# Side-chain edits in a minibinder designed against TabA

The target was the toxin-antitoxin biofilm protein TabA from Bacteroidales.

Target sequence: MILDSLKNGIKYASLNPGFAKAFEYLNNTDLSALAVGKVELDGSDLVVNIVDITGKPEDQARMETHQNFIDIQVPVGQAERMGWKAADKLADITEPYNEAKDVTFFGDKATCFIDVLPYEFAIFFPEDGHQPGISTGTYRKIIVKVRV

Starting binder sequence: GPKDDLIDAARELMAENEDNPDLYDFFKDLLNAAEAGDDSALVQLVQDQLKKATAADKAALRRILDALDDYFPGPFYQEFFDDLYDQYFPGDDQ

All structures and binding effects described here were computed, and only experiments could confirm them.

## 1. F76→M and Q78→R

The first mutant combined F76→M, in a binder loop, with Q78→R, in helix 5, and gave a large predicted loss against the starting design. F76 had rested against target residues S44, V47, F69 and K145, while Q78 touched the target's V103. The mutant could not be placed reliably on TabA. Removal of the well-surrounded ring was a plausible cause, although the pair did not separate the two edits. The starting design remained the baseline.

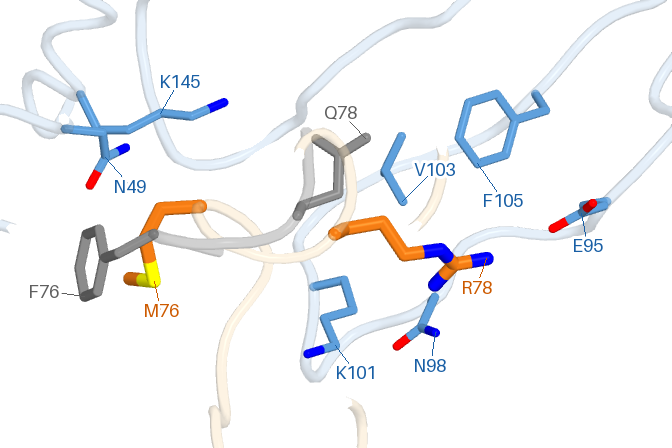
F76→M and Q78→R overlaid on the earlier pose, with old side chains in gray, new ones in orange, and target residues, including N49, V103 and K145, in blue. In every panel, a dashed line is a polar contact in that particular model; some don't hold up in repeat predictions, and the text doesn't count them.

## 2. F80→N

A single edit in helix 5, F80→N, caused a large predicted loss. The phenylalanine had lain against V51 on a target strand, and with asparagine no dependable binding arrangement emerged. A small polar amide was probably a poor cover for this nonpolar surface.

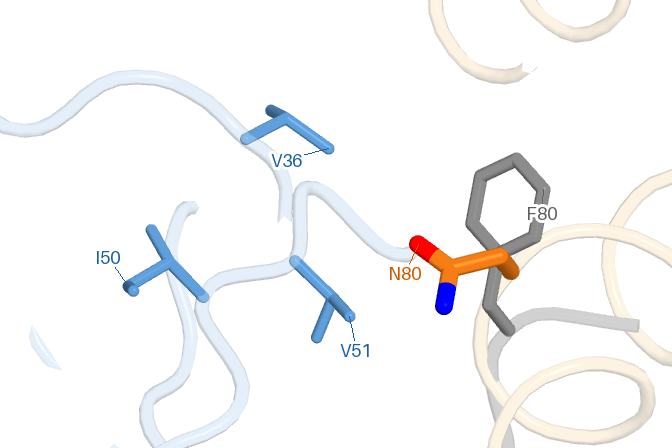
F80→N overlaid on the earlier pose, beside target residues V36, I50 and V51.

## 3. S40→N and D83→S

Together, S40→N in helix 3 and D83→S in helix 5 produced a predicted gain. S40 had hydrogen-bonded to the target backbone at V36, whereas N40 reached the backbone at K38. The target's V36 acquired a backbone hydrogen bond from binder Q44 and a contact with binder F80, although binder Q47 lost its bond to the backbone of target D52.

S83 preserved the aspartate's contact with target I53 and its hydrogen bond to the backbone of T54. The benefit could have come from rearranged bonding along helix 3 or from shedding a charge that had no salt-bridge partner. Both edits entered the baseline.

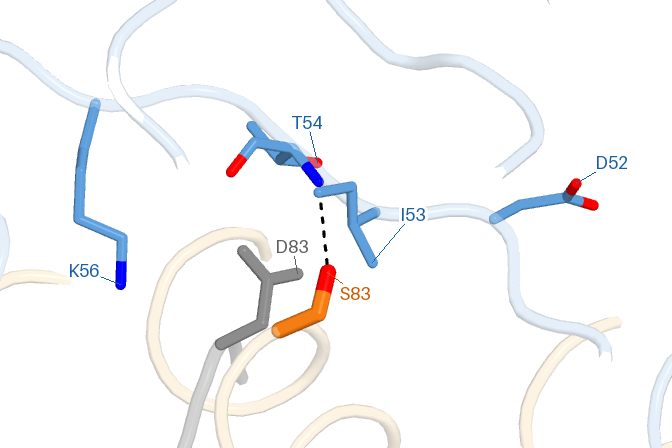
D83→S with target residues D52, I53, T54 and K56.

## 4. F76→L

The loop edit F76→L resulted in a large predicted loss. Leucine still met target residues S44, V47, F69 and K145 and kept the backbone hydrogen bond to N49, though binder N40 lost its bond to target K38. The local contacts therefore did not explain the size of the effect. Leucine may have touched the same neighbors without filling the space as well as a broad aromatic ring.

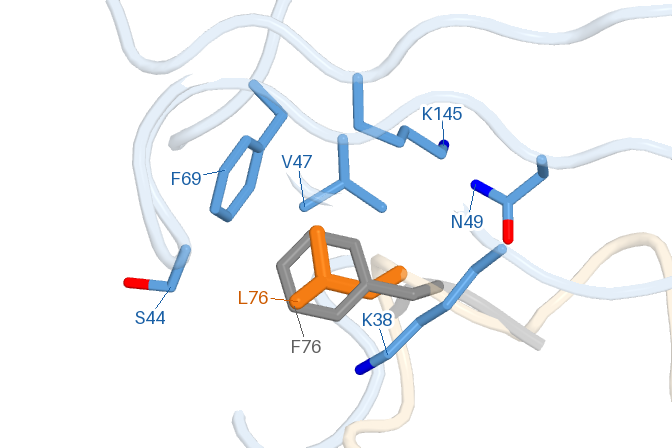
F76→L among target residues S44, V47, N49, F69 and K145.

## 5. P73→L and P75→M

Replacing two loop prolines, through P73→L and P75→M, left predicted binding essentially unchanged. P73 had only grazed target A100, while L73 settled against both A100 and K101. Position 75 gave up its packing with target F69, K101 and D102 and made a backbone hydrogen bond to K38 instead. The salt bridge from binder D69 to target K101 also disappeared. New and lost contacts seemed to balance, and neither edit was kept.

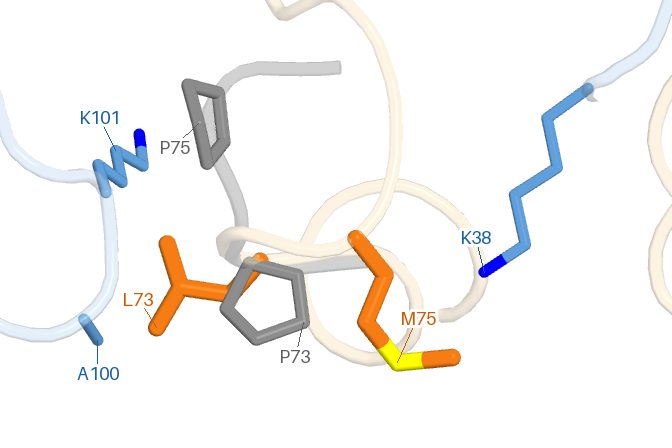
P73→L and P75→M near target residues K38, A100 and K101, with the old binder overlaid on the new pose.

## 6. N40→G and E79→I

The mutant carrying N40→G in helix 3 and E79→I in helix 5 showed a predicted loss. Glycine, which also tends to destabilize helices, gave up the hydrogen bond to the target's K38 backbone. E79 had formed a salt bridge with target K145 despite lying near the acidic E64 and D71. Isoleucine exchanged these charge interactions for packing against target N49 and V51, while still touching I143. Binder Q44, D82 and Q87 also lost polar links, so the added packing apparently failed to compensate.

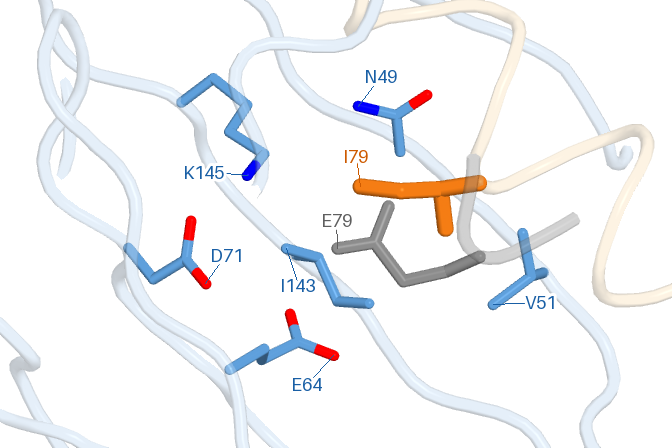
E79→I with target residues N49, V51, E64, D71, I143 and K145.

## 7. P73→Q and F76→W

With P73→Q and F76→W in the loop, the prediction was about level with the baseline. Q73, like proline, merely brushed target A100. Tryptophan retained the packing against target S44, V47, F69 and K145 and extended to K38, but the backbone hydrogen bond to N49 was lost. Binder Q78 gained a hydrogen bond to target E64 as binder E79 lost its salt bridge to K145. Set beside the leucine result, this suggested that the site preferred a large aromatic side chain. The edits were not adopted.

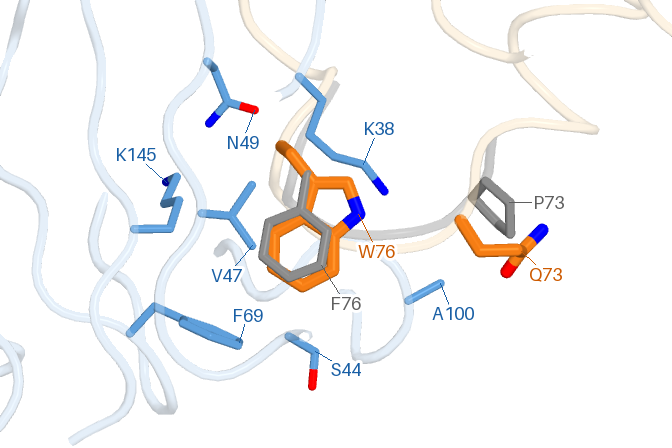
F76→W and P73→Q with target residues including K38, V47, F69, A100 and K145.

## 8. F72→I and F80→I

Pairing F72→I in the loop with F80→I in helix 5 made no appreciable difference to predicted binding. Position 72 lost its backbone hydrogen bond to target K101, and binder D82 lost its salt bridge to target R62. I80, however, still covered the target's V36 and V51 and also reached G37 and N49. A bulky aliphatic group thus appeared able to replace the ring at position 80, at least in this pairing. The baseline stayed as it was.

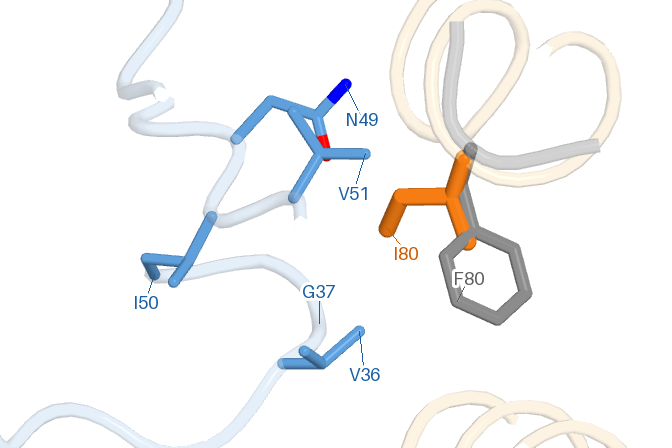
F80→I beside target residues V36, G37, N49 and V51.

## 9. D39→E and Q78→R

The edits D39→E in helix 3 and Q78→R in helix 5 yielded a predicted gain. D39 had made no consistent target contact, but glutamate, longer by one methylene, formed a salt bridge with target K38. R78 kept the contact with target V103, added one with K101 and paired with E64, although it also approached the target's positive R62 and K145.

Either new salt bridge could have supplied the benefit, and both edits were carried forward. The presence of Q78→R here also pointed to F76→M as the likelier source of the first mutant's loss.

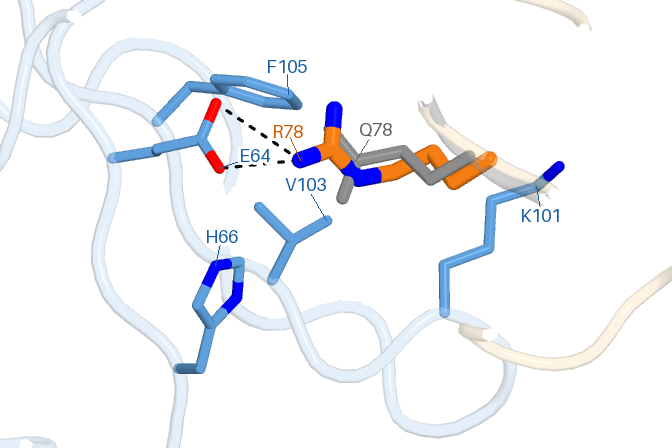
Q78→R with target residues E64, H66, K101, V103 and F105.

## 10. Y77→F

On its own, the loop edit Y77→F brought a predicted gain. Both rings lay against target G37 and K38. Nearby, binder F72 gained a backbone hydrogen bond to target K101, while binder R78 ceased to touch that lysine. The tyrosine hydroxyl had made no hydrogen bond to the target in the baseline, so removing it may have lowered the cost of excluding water or let the loop settle differently. F77 joined the baseline.

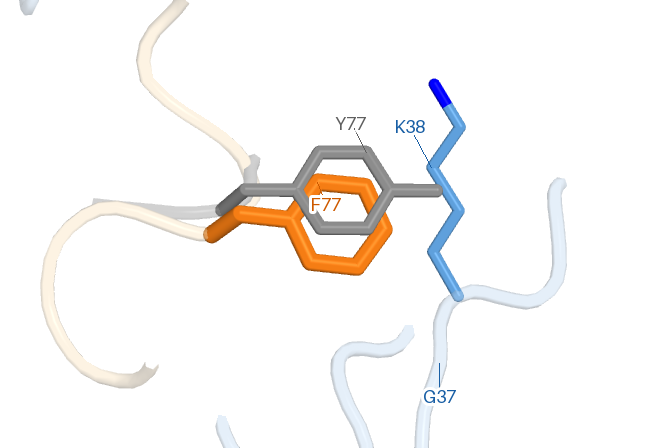
Y77→F against target residues G37 and K38.

## 11. L42→I and F89→L

Combining L42→I in helix 3 with F89→L in the loop after helix 5 led to a large predicted loss. Neither position had a persistent target contact before or after, yet the binder shifted on TabA. Binder N40, Q44 and Q47 lost packing around target V36 and G37, while binder V43 and F76 picked up contacts. The effect was probably indirect, perhaps arising from altered packing within the binder.

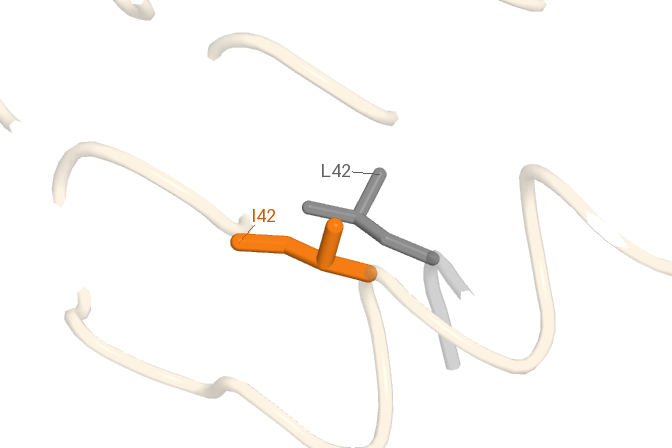
L42→I, with no target residue near enough to be drawn.

## 12. V43→I and F80→A

For V43→I in helix 3 with F80→A in helix 5, the predicted loss was large. I43 pressed against target V36 and G37, which valine had only skimmed. A80 still touched target V51 but no longer reached V36, and binder Q44 and Q47 lost their hydrogen bonds to target V36 and D52, respectively. Alanine's methyl group probably left the nonpolar patch underfilled, though I43 may have contributed to the loss.

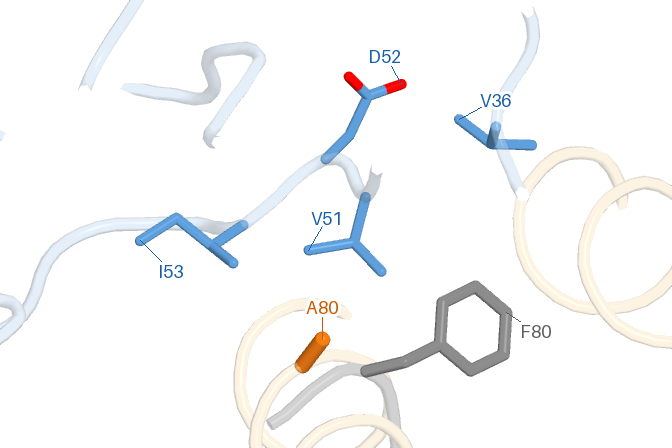
F80→A with target residues V36, V51, D52 and I53.

## 13. R62→K and F80→A

The binder edit R62→K, in helix 4, accompanied F80→A in a mutant that suffered a large predicted loss. Binder R62 had not consistently touched the target, whereas F80 had spanned target V36 and V51. No trustworthy model of the new complex was obtained. As the edit shared with the previous mutant, F80→A was the more likely cause.

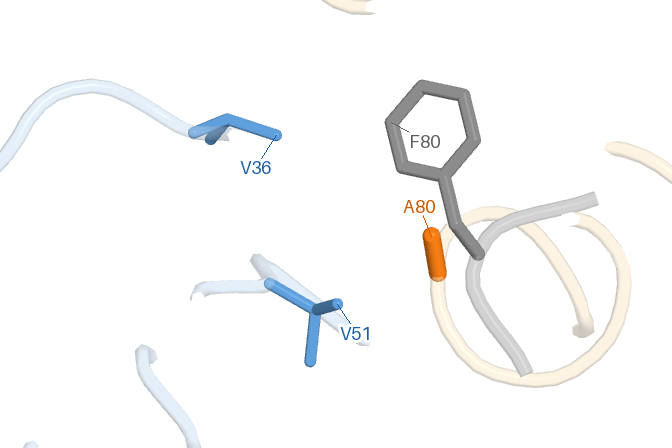
F80→A beside target residues V36 and V51.

## 14. E39→D and E79→D

Shortening two glutamates, by E39→D in helix 3 and E79→D in helix 5, gave a predicted loss. In this model, D39 maintained the salt bridge to target K38. D79 still touched target I143 and was no longer close to E64 and D71, but it lost the salt bridge to K145. Reduced reach at position 79 was one possible explanation, although that bridge had vanished without net cost in mutant 7, and a contribution from position 39 could not be excluded.

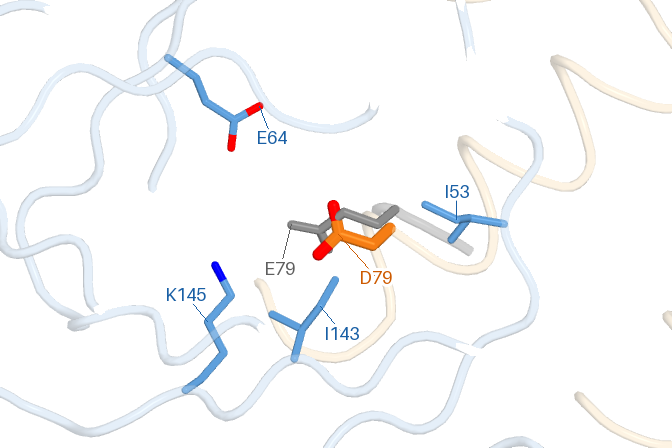
E79→D with target residues I53, E64, I143 and K145.

## 15. V43→I and I64→L

When V43→I in helix 3 was joined by I64→L in helix 4, the result was a predicted loss. I43 made firmer contact with target V36, and binder position 64 had no lasting target contact with either side chain. Binder D69 gained a backbone hydrogen bond to target K101, and binder P75 gained contact with target D102. These additions did not account for the outcome.

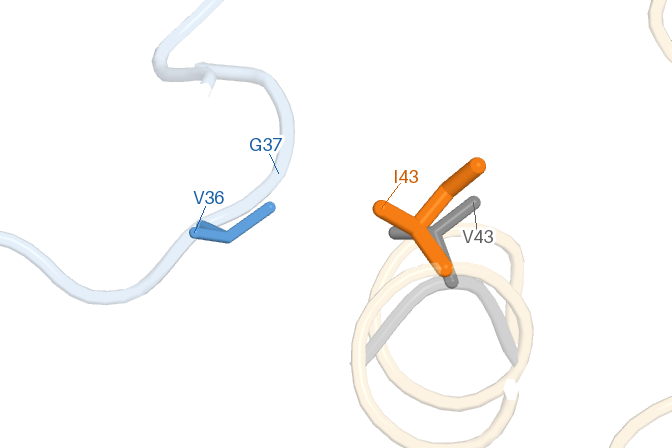
V43→I near target residues V36 and G37.

## 16. V43→I

Made alone, V43→I registered a predicted loss. The light contact of valine with target V36 and G37 became closer packing on V36, while binder P75 and Q87 lost packing against target K101 and T54, respectively. The extra methylene may have disturbed how the rest of the binder was seated. This edit could therefore have contributed to the losses of mutants 12 and 15, and valine was retained.

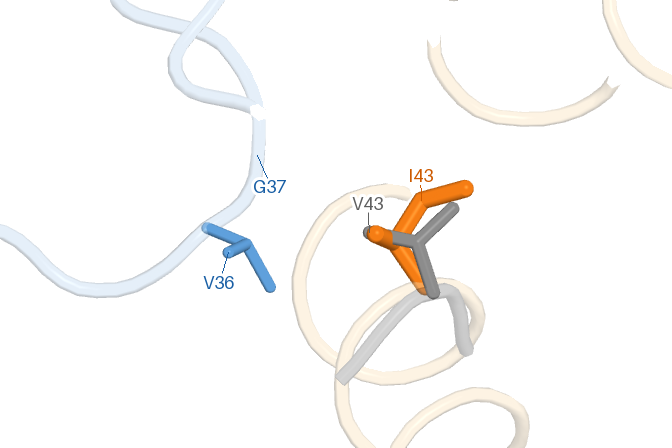
The single edit V43→I with target residues V36 and G37.

## The resulting design and the preferences of TabA

The best design was mutant 10, which carried D39→E, S40→N, Y77→F, Q78→R and D83→S and represented a large predicted gain over the start.

Final binder sequence: GPKDDLIDAARELMAENEDNPDLYDFFKDLLNAAEAGDENALVQLVQDQLKKATAADKAALRRILDALDDYFPGPFFREFFDSLYDQYFPGDDQ

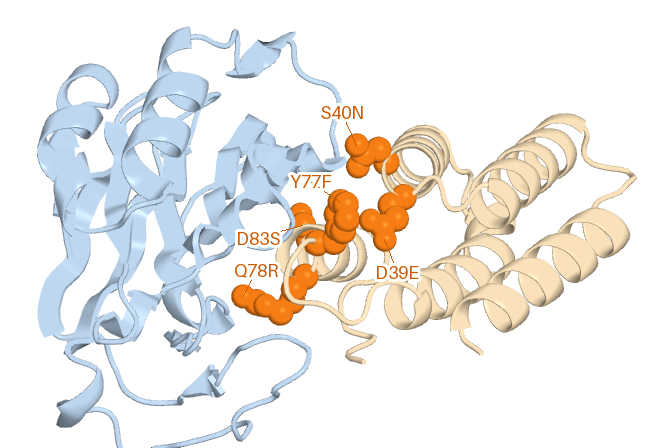
The whole final complex, with the target in pale blue, the binder in pale orange and the side chains that differ from the start as orange spheres.

The predictions favored a nonpolar center built on binder positions 76, 77 and 80. Position 76 called for a large aromatic group against target S44, V47, F69 and K145, with phenylalanine retained and tryptophan tolerated. Position 80 needed hydrophobic bulk over target V36 and V51, which phenylalanine or, in one pairing, isoleucine supplied. At position 77, facing target G37 and K38, phenylalanine was preferred to tyrosine, the only gain traced to a single edit.

Around this center, the favored binder placed long charged side chains opposite complementary ones: E39 at target K38, R78 at target E64 and E79 at target K145. Binder N40 and S83 hydrogen-bonded to the target backbone. These preferences came from paired edits, so their individual weights remained uncertain. Binder D82 and D86 added salt bridges to target R62 and K56 but were never varied.

The predictions argued against aliphatic replacements at binder position 76, small or polar residues at 80, and enlarging V43 to isoleucine. They also favored leaving binder L42 and F89 intact, since editing them together moved the whole binder even though neither was in steady contact with TabA.